# Designing a minibinder against the Maf-like protein from Leptospira

The target is a Maf-like protein from Leptospira.

Target sequence: MEYLKRICLSKLGTRSKDEFLISCDTIVVQENSILQKPKNFLEAVEMLERLSGKTHKVASGLGIYYKGLERFAFEFSQVHFRSWNHKQIREYVEKYSPFDKAGSYGVQDKEGPVRSFDGSYTNILGFPIRTFFQYHEFWKKYLKGN

Starting design: MRIQIIVNGKPVVEVPPSSKPEEVANPLKKLLEVIKELDENPKDNPEKIKRFFQLLGYFLAKEAGEGFKVTVNF

In silico complex, binder last:
Amino acid sequence: MEYLKRICLSKLGTRSKDEFLISCDTIVVQENSILQKPKNFLEAVEMLERLSGKTHKVASGLGIYYKGLERFAFEFSQVHFRSWNHKQIREYVEKYSPFDKAGSYGVQDKEGPVRSFDGSYTNILGFPIRTFFQYHEFWKKYLKGN
Amino acid sequence: MRIQIIVNGKPVVEVPPSSKPEEVANPLKKLLEVIKELDENPKDNPEKIKRFFQLLGYFLAKEAGEGFKVTVNF
Repeated sequence: MEYLKRICLSKLGTRSKDEFLISCDTIVVQENSILQKPKNFLEAVEMLERLSGKTHKVASGLGIYYKGLERFAFEFSQVHFRSWNHKQIREYVEKYSPFDKAGSYGVQDKEGPVRSFDGSYTNILGFPIRTFFQYHEFWKKYLKGN
Repeated sequence: MRIQIIVNGKPVVEVPPSSKPEEVANPLKKLLEVIKELDENPKDNPEKIKRFFQLLGYFLAKEAGEGFKVTVNF
């Protein structure tokens, strides 16, 4: 998780006084390996073949900056993939062009490889909403407890 | 001050600095409802996802108050 923390905090930037900054970044984790964004069509197909018919984890990081305070947390969800053959995978990659997405897929794709999930849909989408509410209670007290 | 939620480098929600979330009577309650709907029944995702980000923007505006720019980067 140090990798995800570094990326999320770097996306906050150094903006200042009157900014409330939230950064999110999402990784796909299979068997202790992080699946990056695919470089091309072939890599996307190979990545989806690795995930096909299996369960993997999605981790979304949450970085928050407010009045000089910086915080990071993360949230896991499990994603269960359909069992797809090579042709089905290739058709998906051609139709949805998932080259900007970790794991080569988007949970929101109507005809996509996700069969079901455990945890938070918005976390898999890219916003760790349950973790955000935990942190909201924390920094909310700080704002009021002056 | 304004609120921006940026997904994959593109703004998804923007609340103008002069806008008040007062006309959203209970943004937290409505936000929790949409979260539950997405978790339990993800059909019609495009409209529910848009509504999720809108309600998130209103909630953040209310919590941050006027005078803050809210930016969410993915």

Every verdict on binding below is a prediction drawn from how a modelled interface scores, and the structures are computed too; nothing here was measured.

## Isoleucine 35 to aspartate, with phenylalanine 68 to alanine

Problem: Can the first helix of the binder carry an acid at position 35 while strand 3 gives up the aromatic ring at 68?

Solution: The pair is predicted to be tolerated, with no real change, so the starting design remains the running best. Ile35 rests against the target's Ile129; Asp35 stays there and adds a hydrogen bond to the target's Thr122. Phe68 covers Asp18, Tyr66 and Lys67 on the target, and Ala68 has no steady contact. The pose also shifts, bringing the binder's Met1 onto Tyr66 and Leu143. These new contacts may offset the lost ring.

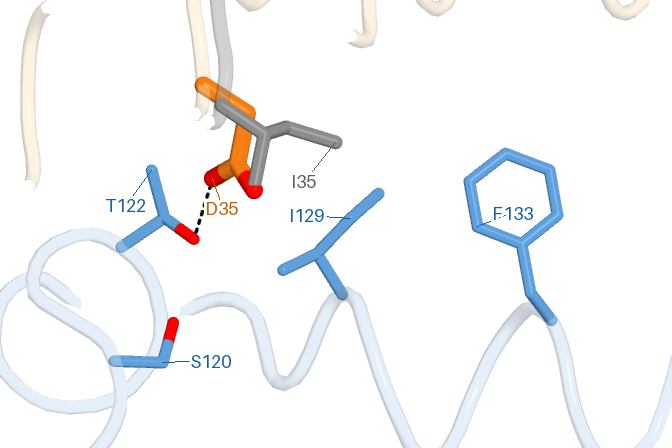
Isoleucine 35 to aspartate, with the old side chain in gray, the new one in orange and target residues Ser120, Thr122, Ile129 and Phe133 in blue. Only one of the repeated predictions is pictured each time, with dashes for its possible hydrogen bonds; only those that persist from model to model count as bonds in the text.

## Isoleucine 49 to threonine, with phenylalanine 59 to leucine

Problem: Both residues belong to the binder's second helix. What happens when one becomes more polar and the other loses its ring?

Solution: Predicted affinity hardly moves, and the running best stays. Ile49 lies against the target's Tyr121 and Leu125; Thr49 keeps Leu125 and forms a hydrogen bond to Gln108. Phe59 covers Phe132, Phe133 and His136, whereas Leu59 makes only light contact with the last two. The pose shifts again, and the binder's Arg2 gains a salt bridge with the target's Glu19, which possibly makes up for the smaller side chain at 59.

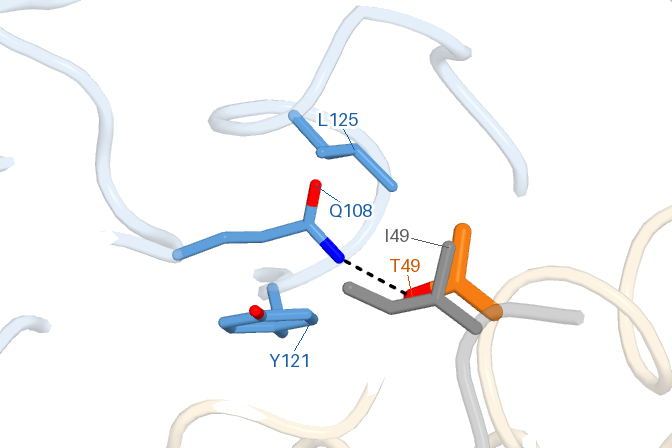
Isoleucine 49 to threonine, beside target residues Gln108, Tyr121 and Leu125.

## Aspartate 39 to asparagine, with alanine 64 to valine

Problem: Does the end of helix 1 need a negative charge at 39, if helix 2 gains a little bulk at 64?

Solution: This mutant comes out level with the running best, which is kept. The side chain of Asp39 hydrogen-bonds to the backbone of the target's Tyr121 and forms a salt bridge with Arg130. Asn39 is neutral, so it keeps the first and loses the second. Val64 makes fuller contact with the target's Phe20 than Ala64 does, perhaps balancing the lost charge pair, although the pose moves as well.

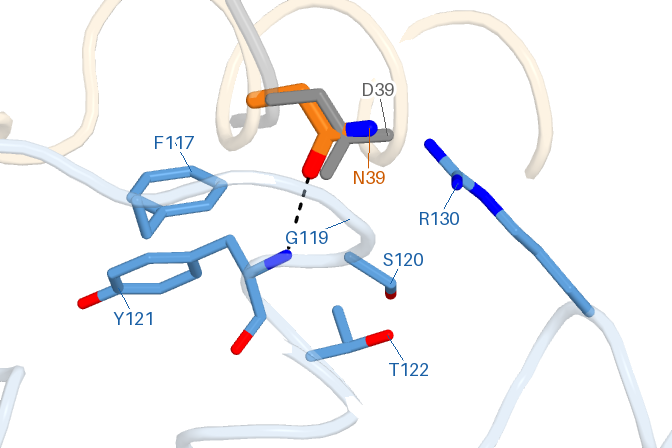
Aspartate 39 to asparagine, near target residues Phe117, Gly119, Ser120, Tyr121, Thr122 and Arg130.

## Leucine 38 to lysine, with isoleucine 49 to phenylalanine

Problem: Can helix 1 take a positive charge at 38 while helix 2 takes a large ring at 49?

Solution: The combination is predicted to be highly damaging, and it is set aside. In the running best, Leu38 covers the target's Tyr121, and Ile49 touches both Tyr121 and Leu125. The model gives no reliable placement for the mutant, so its new contacts can't be read. Putting a charge where leucine meets an aromatic ring is a plausible cause, but the bulk of Phe49 may matter just as much.

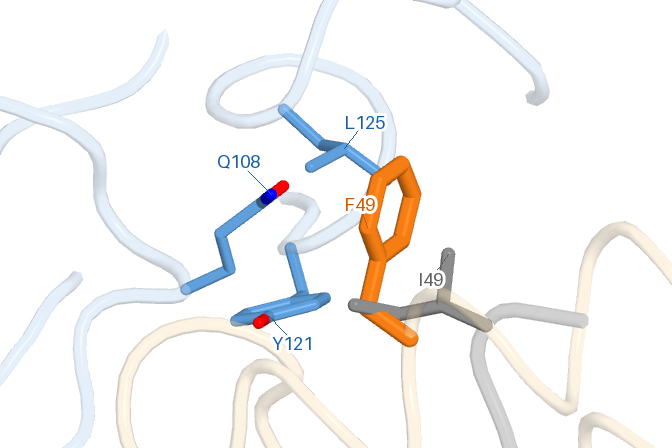
Isoleucine 49 to phenylalanine, laid onto the earlier design's pose beside target residues Gln108, Tyr121 and Leu125.

## Leucine 31 to phenylalanine, with phenylalanine 52 to histidine

Problem: Here a ring arrives on helix 1 at 31, while on helix 2 the ring at 52 becomes a more polar one. Does the interface accept the trade?

Solution: It comes out far behind in the prediction, and the running best stands. Leu31 only grazes the target's Phe133, but Phe52 is well buried against Thr122, Phe127 and Ile129. No dependable pose emerges for the mutant. Histidine's greater polarity may suit that largely hydrophobic patch poorly, though this mutant can't separate the two substitutions.

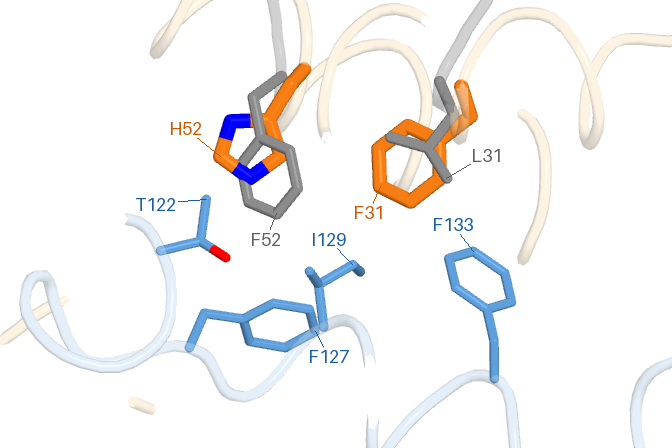
Leucine 31 to phenylalanine and phenylalanine 52 to histidine, with target residues Thr122, Phe127, Ile129 and Phe133.

## Leucine 31 to phenylalanine, with isoleucine 35 to methionine

Problem: What does phenylalanine 31 do when its partner is a methionine at 35, one turn further along the same helix?

Solution: This time the change is predicted to be tolerated, with affinity about level and the running best unchanged. Phe31 reaches the target's Ile129 and Phe133, and Met35 keeps the Ile129 contact. Elsewhere, Glu63 of the binder loses its hydrogen bond to His136 as the pose shifts. Since Phe31 is acceptable here, suspicion for the previous mutant's large loss leans towards histidine 52.

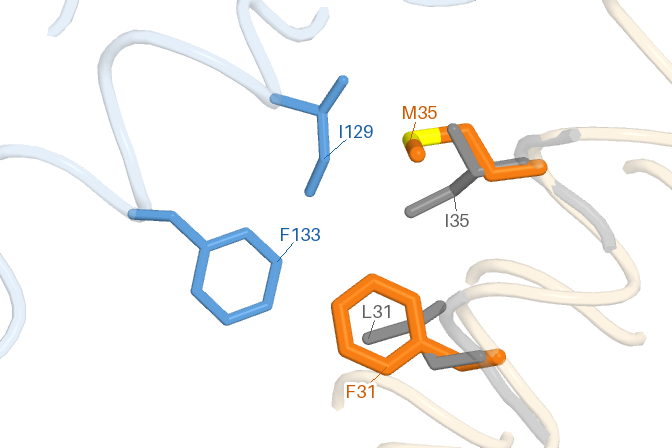
Leucine 31 to phenylalanine and isoleucine 35 to methionine, facing target residues Ile129 and Phe133.

## Glutamate 63 to aspartate, with lysine 69 to arginine

Problem: Both substitutions keep the charge. Is that enough at the end of helix 2 and in strand 3?

Solution: Predicted affinity decreases, so neither is carried forward. Glu63 hydrogen-bonds to the target's His136 and touches Trp139. Lys69 pairs through its backbone with Asp18 and Phe20 and lies over Glu19. The mutant has no trustworthy pose to compare. Aspartate is shorter than glutamate and may fail to reach the same partners, but arginine 69 could also contribute.

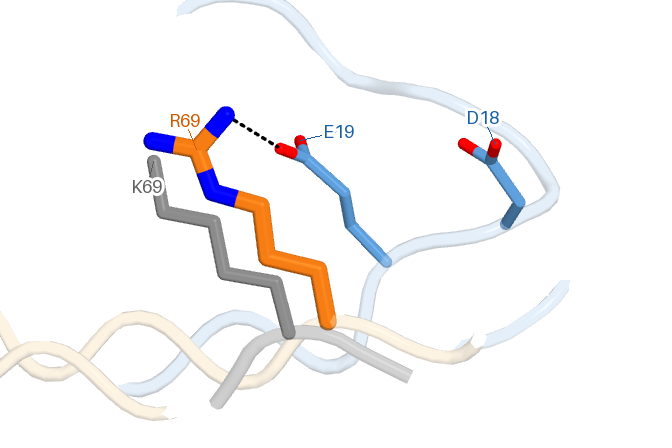
Lysine 69 to arginine, near target residues Asp18 and Glu19.

## Phenylalanine 52 to glutamate, with valine 70 to phenylalanine

Problem: Can position 52 on helix 2 hold an acid while strand 3 takes a ring at 70?

Solution: The prediction is strongly damaging, and the running best remains. Phe52 fills a space beside the target's Thr122, Phe127 and Ile129, and Val70 rests on Phe20. Again the modelled pose is too uncertain to show what replaces them. A negative charge is likely to be costly beside Phe127 and Ile129, yet the larger side chain at 70 can't be cleared.

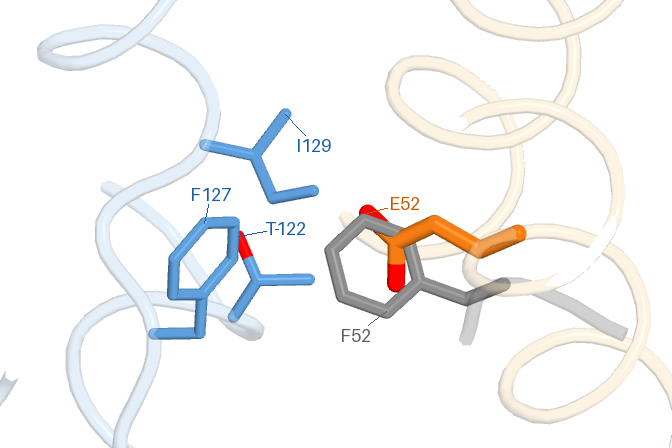
Phenylalanine 52 to glutamate, with target residues Thr122, Phe127 and Ile129.

## Asparagine 8 to glutamine, with isoleucine 35 to valine

Problem: Do two conservative changes, one in a loop and one on helix 1, alter anything?

Solution: They are predicted to be neutral, and the running best is kept. Asn8 has a faint contact with the target's Asp100; Gln8 keeps it and adds an equally faint one with Lys37. Val35 still meets Ile129, as Ile35 does. Both valine and isoleucine are hydrophobic, which probably explains why so little changes.

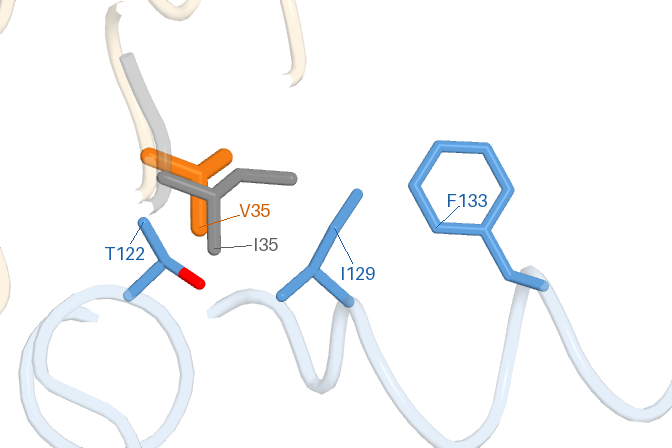
Isoleucine 35 to valine, near target residues Thr122, Ile129 and Phe133.

## Isoleucine 35 to threonine, with phenylalanine 68 to tyrosine

Problem: What if position 35 turns polar and the ring at 68 gains a hydroxyl?

Solution: The mutant ranks level with the running best in the prediction and does not replace it. Thr35 has only a weak contact with the target's Ile129. Tyr68 holds on to Asp18, Tyr66 and Lys67 and adds Glu19. Tyrosine keeps the aromatic ring, which likely preserves the contacts at 68, and the binder's Leu60 also gains Phe20.

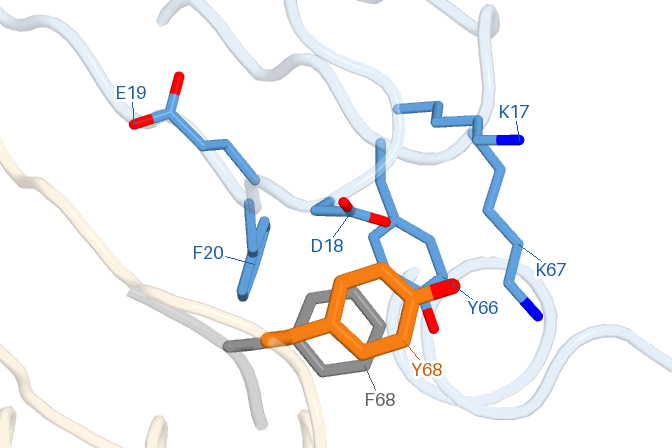
Phenylalanine 68 to tyrosine, with target residues Lys17, Asp18, Glu19, Phe20, Tyr66 and Lys67.

## Isoleucine 49 to valine, with valine 70 to isoleucine

Problem: Can helix 2 lose a little bulk at 49 while strand 3 gains a little at 70?

Solution: Yes, it is predicted to be tolerated, but with no gain, so the running best stays. Val49 still covers the target's Tyr121 and Leu125. Ile70 keeps Phe20 and reaches Ile22 too, while the backbone bond from Lys69 to Asp18 disappears. Both substitutions preserve hydrophobic character, a likely reason for the small effect.

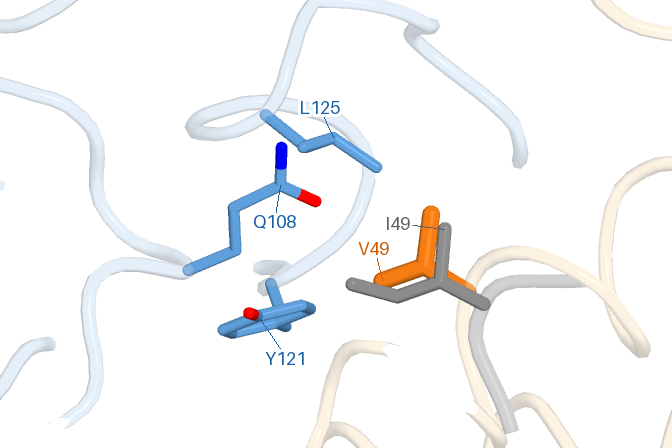
Isoleucine 49 to valine, beside target residues Gln108, Tyr121 and Leu125.

## Isoleucine 49 to valine, with phenylalanine 53 to tyrosine

Problem: Valine 49 returns, now with a hydroxyl added to the ring at 53 on the same helix. Does helix 2 still hold?

Solution: Predicted affinity is essentially unchanged, and the running best survives. Val49 keeps the target's Leu125 but loses Tyr121 this time, and Tyr53 touches Leu125 more lightly than Phe53 does. The modest loss of contact suggests that this edge of the interface has some slack.

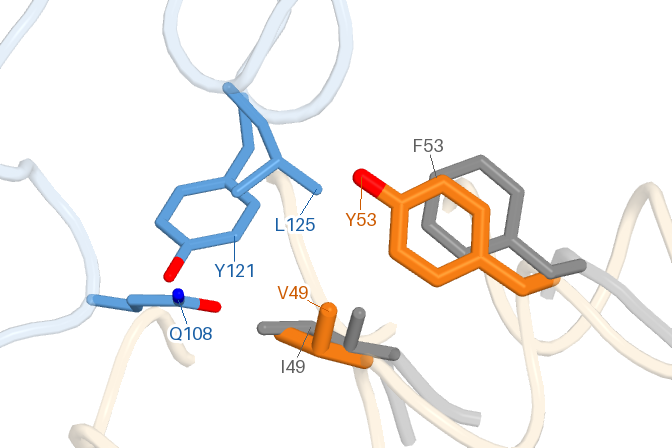
Isoleucine 49 to valine and phenylalanine 53 to tyrosine, with target residues Gln108, Tyr121 and Leu125.

## Glutamine 4 to arginine, with asparagine 45 to serine

Problem: Strand 1 receives a positive charge at 4, and a loop residue at 45 becomes smaller. What follows?

Solution: Predicted affinity increases by a large margin, and this mutant becomes the running best. Gln4 has no steady contact with the target. Arg4 forms a salt bridge with Glu19, lies against Leu21, and pairs through its backbone with Phe20 and Ile22. Met1 gains contacts with Phe20, Tyr66 and Leu143, while the backbone bonds from Lys69 are lost. Ser45 gives up a slight touch on Tyr121. The attraction between arginine and glutamate probably helps, though no mutant isolates it.

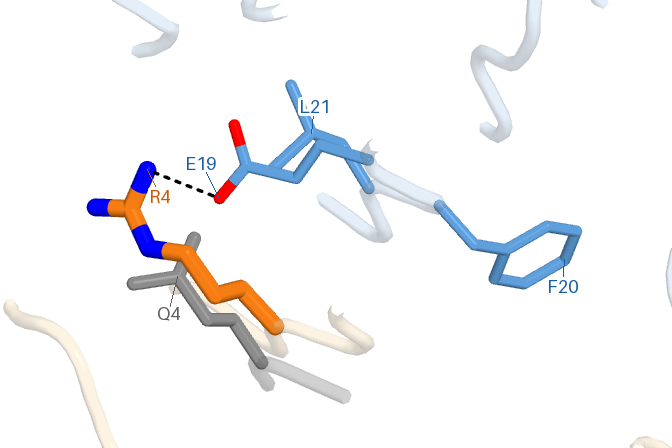
Glutamine 4 to arginine, with the old binder laid onto the new pose and target residues Glu19, Phe20 and Leu21.

## Proline 42 to phenylalanine, with proline 46 to aspartate

Problem: Can a ring in the loop between the helices, plus an acid at the start of helix 2, add to the new running best?

Solution: The prediction shows no meaningful change, so neither is kept. Pro42 lightly touches the target's Phe117 and Tyr121; Phe42 covers both more fully and reaches Val114. Position 46 has no steady contact before or after, though nearby Asp44 gains a salt bridge with Lys110. The extra contacts don't translate into a predicted gain, and nothing in them says why.

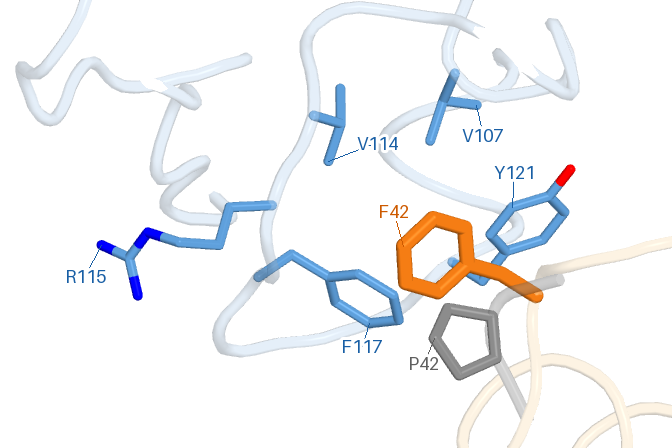
Proline 42 to phenylalanine, near target residues Val107, Val114, Arg115, Phe117 and Tyr121.

## Proline 16 to threonine, with isoleucine 35 to aspartate

Problem: Aspartate 35 comes back on the arginine 4 background, alongside a strand 2 change at 16. Does it behave as before?

Solution: This time it is predicted to be advantageous, and the pair is carried forward. Ile35 rests on the target's Ile129, while Asp35 has only light contacts with Ser120, Thr122 and Ile129. Position 16 has no steady contact either way, and Leu32 loses Phe133. The contacts don't explain the gain, and credit can't be divided between the two substitutions.

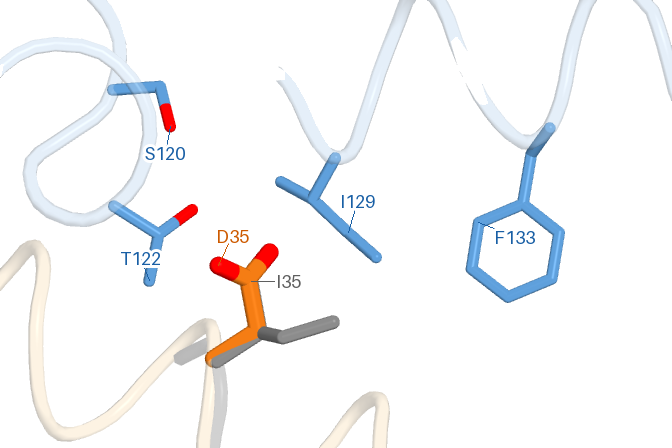
Isoleucine 35 to aspartate, with target residues Ser120, Thr122, Ile129 and Phe133.

## Methionine 1 to serine, with phenylalanine 52 to glutamine

Problem: Can the binder's first residue shrink while position 52 becomes polar but stays uncharged?

Solution: The prediction calls it tolerated, level with the running best, which stays. Met1 covers the target's Tyr66 and Leu143; Ser1 has just a weak contact with Glu19. Gln52 loses Phe127 but keeps Thr122 and Ile129, adding a hydrogen bond to Thr122. That bond may repay part of the lost ring, even as Arg2 gives up its salt bridge with Glu19.

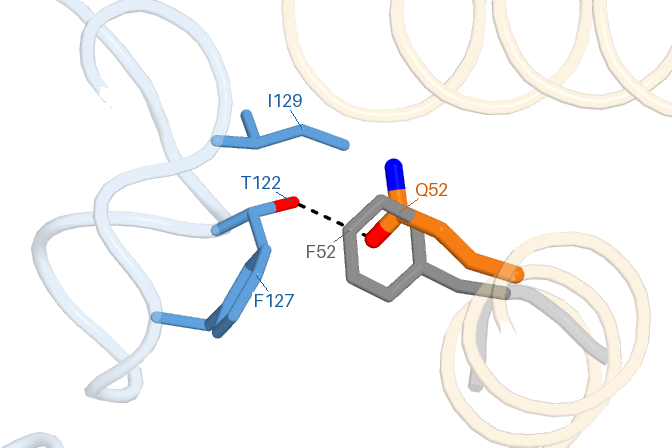
Phenylalanine 52 to glutamine, with target residues Thr122, Phe127 and Ile129.

## Valine 7 to isoleucine, with glutamate 66 to glycine

Problem: Strand 1 gains one carbon at 7, and a loop loses its acidic side chain at 66. Does either matter?

Solution: Together they come out ahead in the prediction and form the new running best. Val7 touches the target's Gly126; Ile7 also reaches Phe127. Position 66 has no steady contact before or after. The larger hydrophobic side chain at 7 is a reasonable explanation, but a contribution from glycine 66 remains possible.

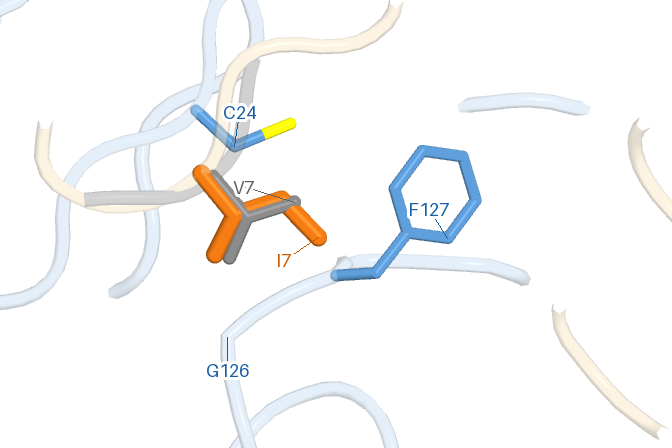
Valine 7 to isoleucine, beside target residues Cys24, Gly126 and Phe127.

## Isoleucine 3 to phenylalanine, with leucine 60 to tryptophan

Problem: If a slightly larger side chain fits at 7, can strand 1 and helix 2 take full rings at 3 and 60?

Solution: The pair is predicted to be damaging, and the running best holds. Ile3 touches the target's Phe20 and Leu143; Phe3 trades Leu143 for Ile22. Trp60 keeps Leu60's contact with Trp139 and adds Leu143. Meanwhile, the hydrogen bond from Met1's backbone to Asp18 is lost. Accommodating two bulky rings may cost more than their contacts return.

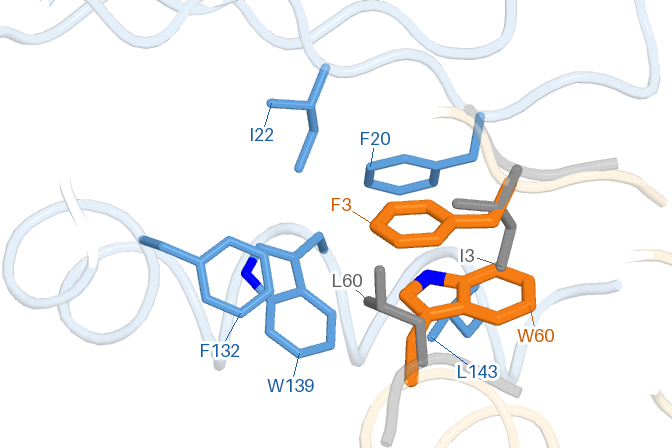
Isoleucine 3 to phenylalanine and leucine 60 to tryptophan, with target residues Phe20, Ile22, Phe132, Trp139 and Leu143.

## Isoleucine 5 to phenylalanine, with phenylalanine 52 to leucine

Problem: What if the ring leaves helix 2 at 52 and another appears on strand 1 at 5?

Solution: Predicted affinity decreases sharply, and the substitutions are dropped. Phe5 keeps Ile5's contacts with the target's Ile22 and Phe127 and adds Cys24 and Phe132. Leu52 keeps Phe127 and Ile129 but loses Thr122, and Ile6 loses Leu21. These modest losses don't account for so large a drop, nor do they show which substitution drives it.

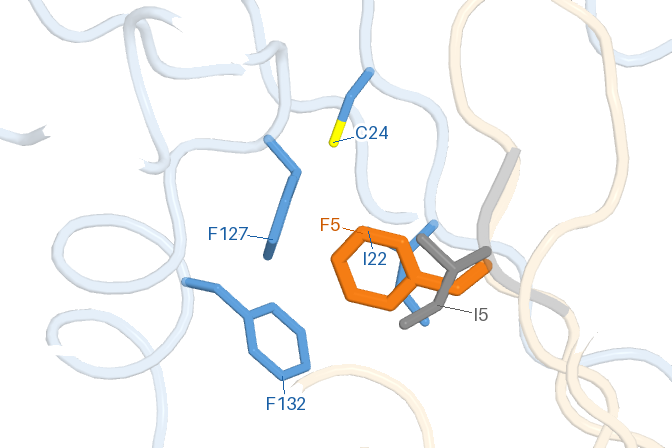
Isoleucine 5 to phenylalanine, with target residues Ile22, Cys24, Phe127 and Phe132.

## The final sequence

The overall best is the mutant that added isoleucine 7 and glycine 66 to arginine 4, serine 45, threonine 16 and aspartate 35. It is predicted to bind far better than the starting design.

Final design: MRIRIIINGKPVVEVTPSSKPEEVANPLKKLLEVDKELDENPKDSPEKIKRFFQLLGYFLAKEAGGGFKVTVNF

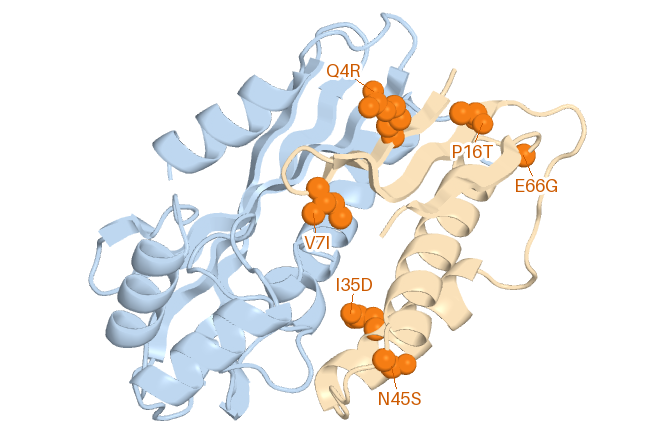
The whole final complex, with the target in pale blue, the binder in pale orange and the side chains that differ from the start as orange spheres.

## What this target wants from a binder

The predictions favor a binder whose first strand runs along target residues 18 to 26. In the final model, Arg2, Arg4, Ile6 and Asn8 all make backbone hydrogen bonds there. A positive side chain at 4 suits Glu19, and it arrived with the largest predicted gain, although serine 45 came with it. Positions 3, 5 and 7 hold medium-sized hydrophobic residues. Isoleucine 7 came with a gain, while phenylalanine at 3 or 5 appeared only in mutants that fell behind, each with a second substitution.

On helix 2, phenylalanine 52 is the safest choice against Thr122, Phe127 and Ile129. Histidine, glutamate and leucine each featured in a large predicted loss, always with a partner; glutamine was tolerated. Position 49 accepts valine or threonine, but phenylalanine there, together with lysine 38, fared very badly. Leucine 38 is therefore worth keeping against Tyr121, as is glutamate 63 near His136, with the same doubt about paired changes.

Position 35 is forgiving: methionine, valine, threonine and aspartate were all tolerated, and aspartate joined a gain only later, beside threonine 16. Asparagine was also tolerated at 39, so the salt bridge with Arg130 looks helpful at most.

What the predictions advise against is a charge facing Phe127 and Ile129, and large rings added where isoleucine or leucine already fits. They also caution that more contacts don't guarantee a better design: phenylalanine 42 gained several and moved nothing.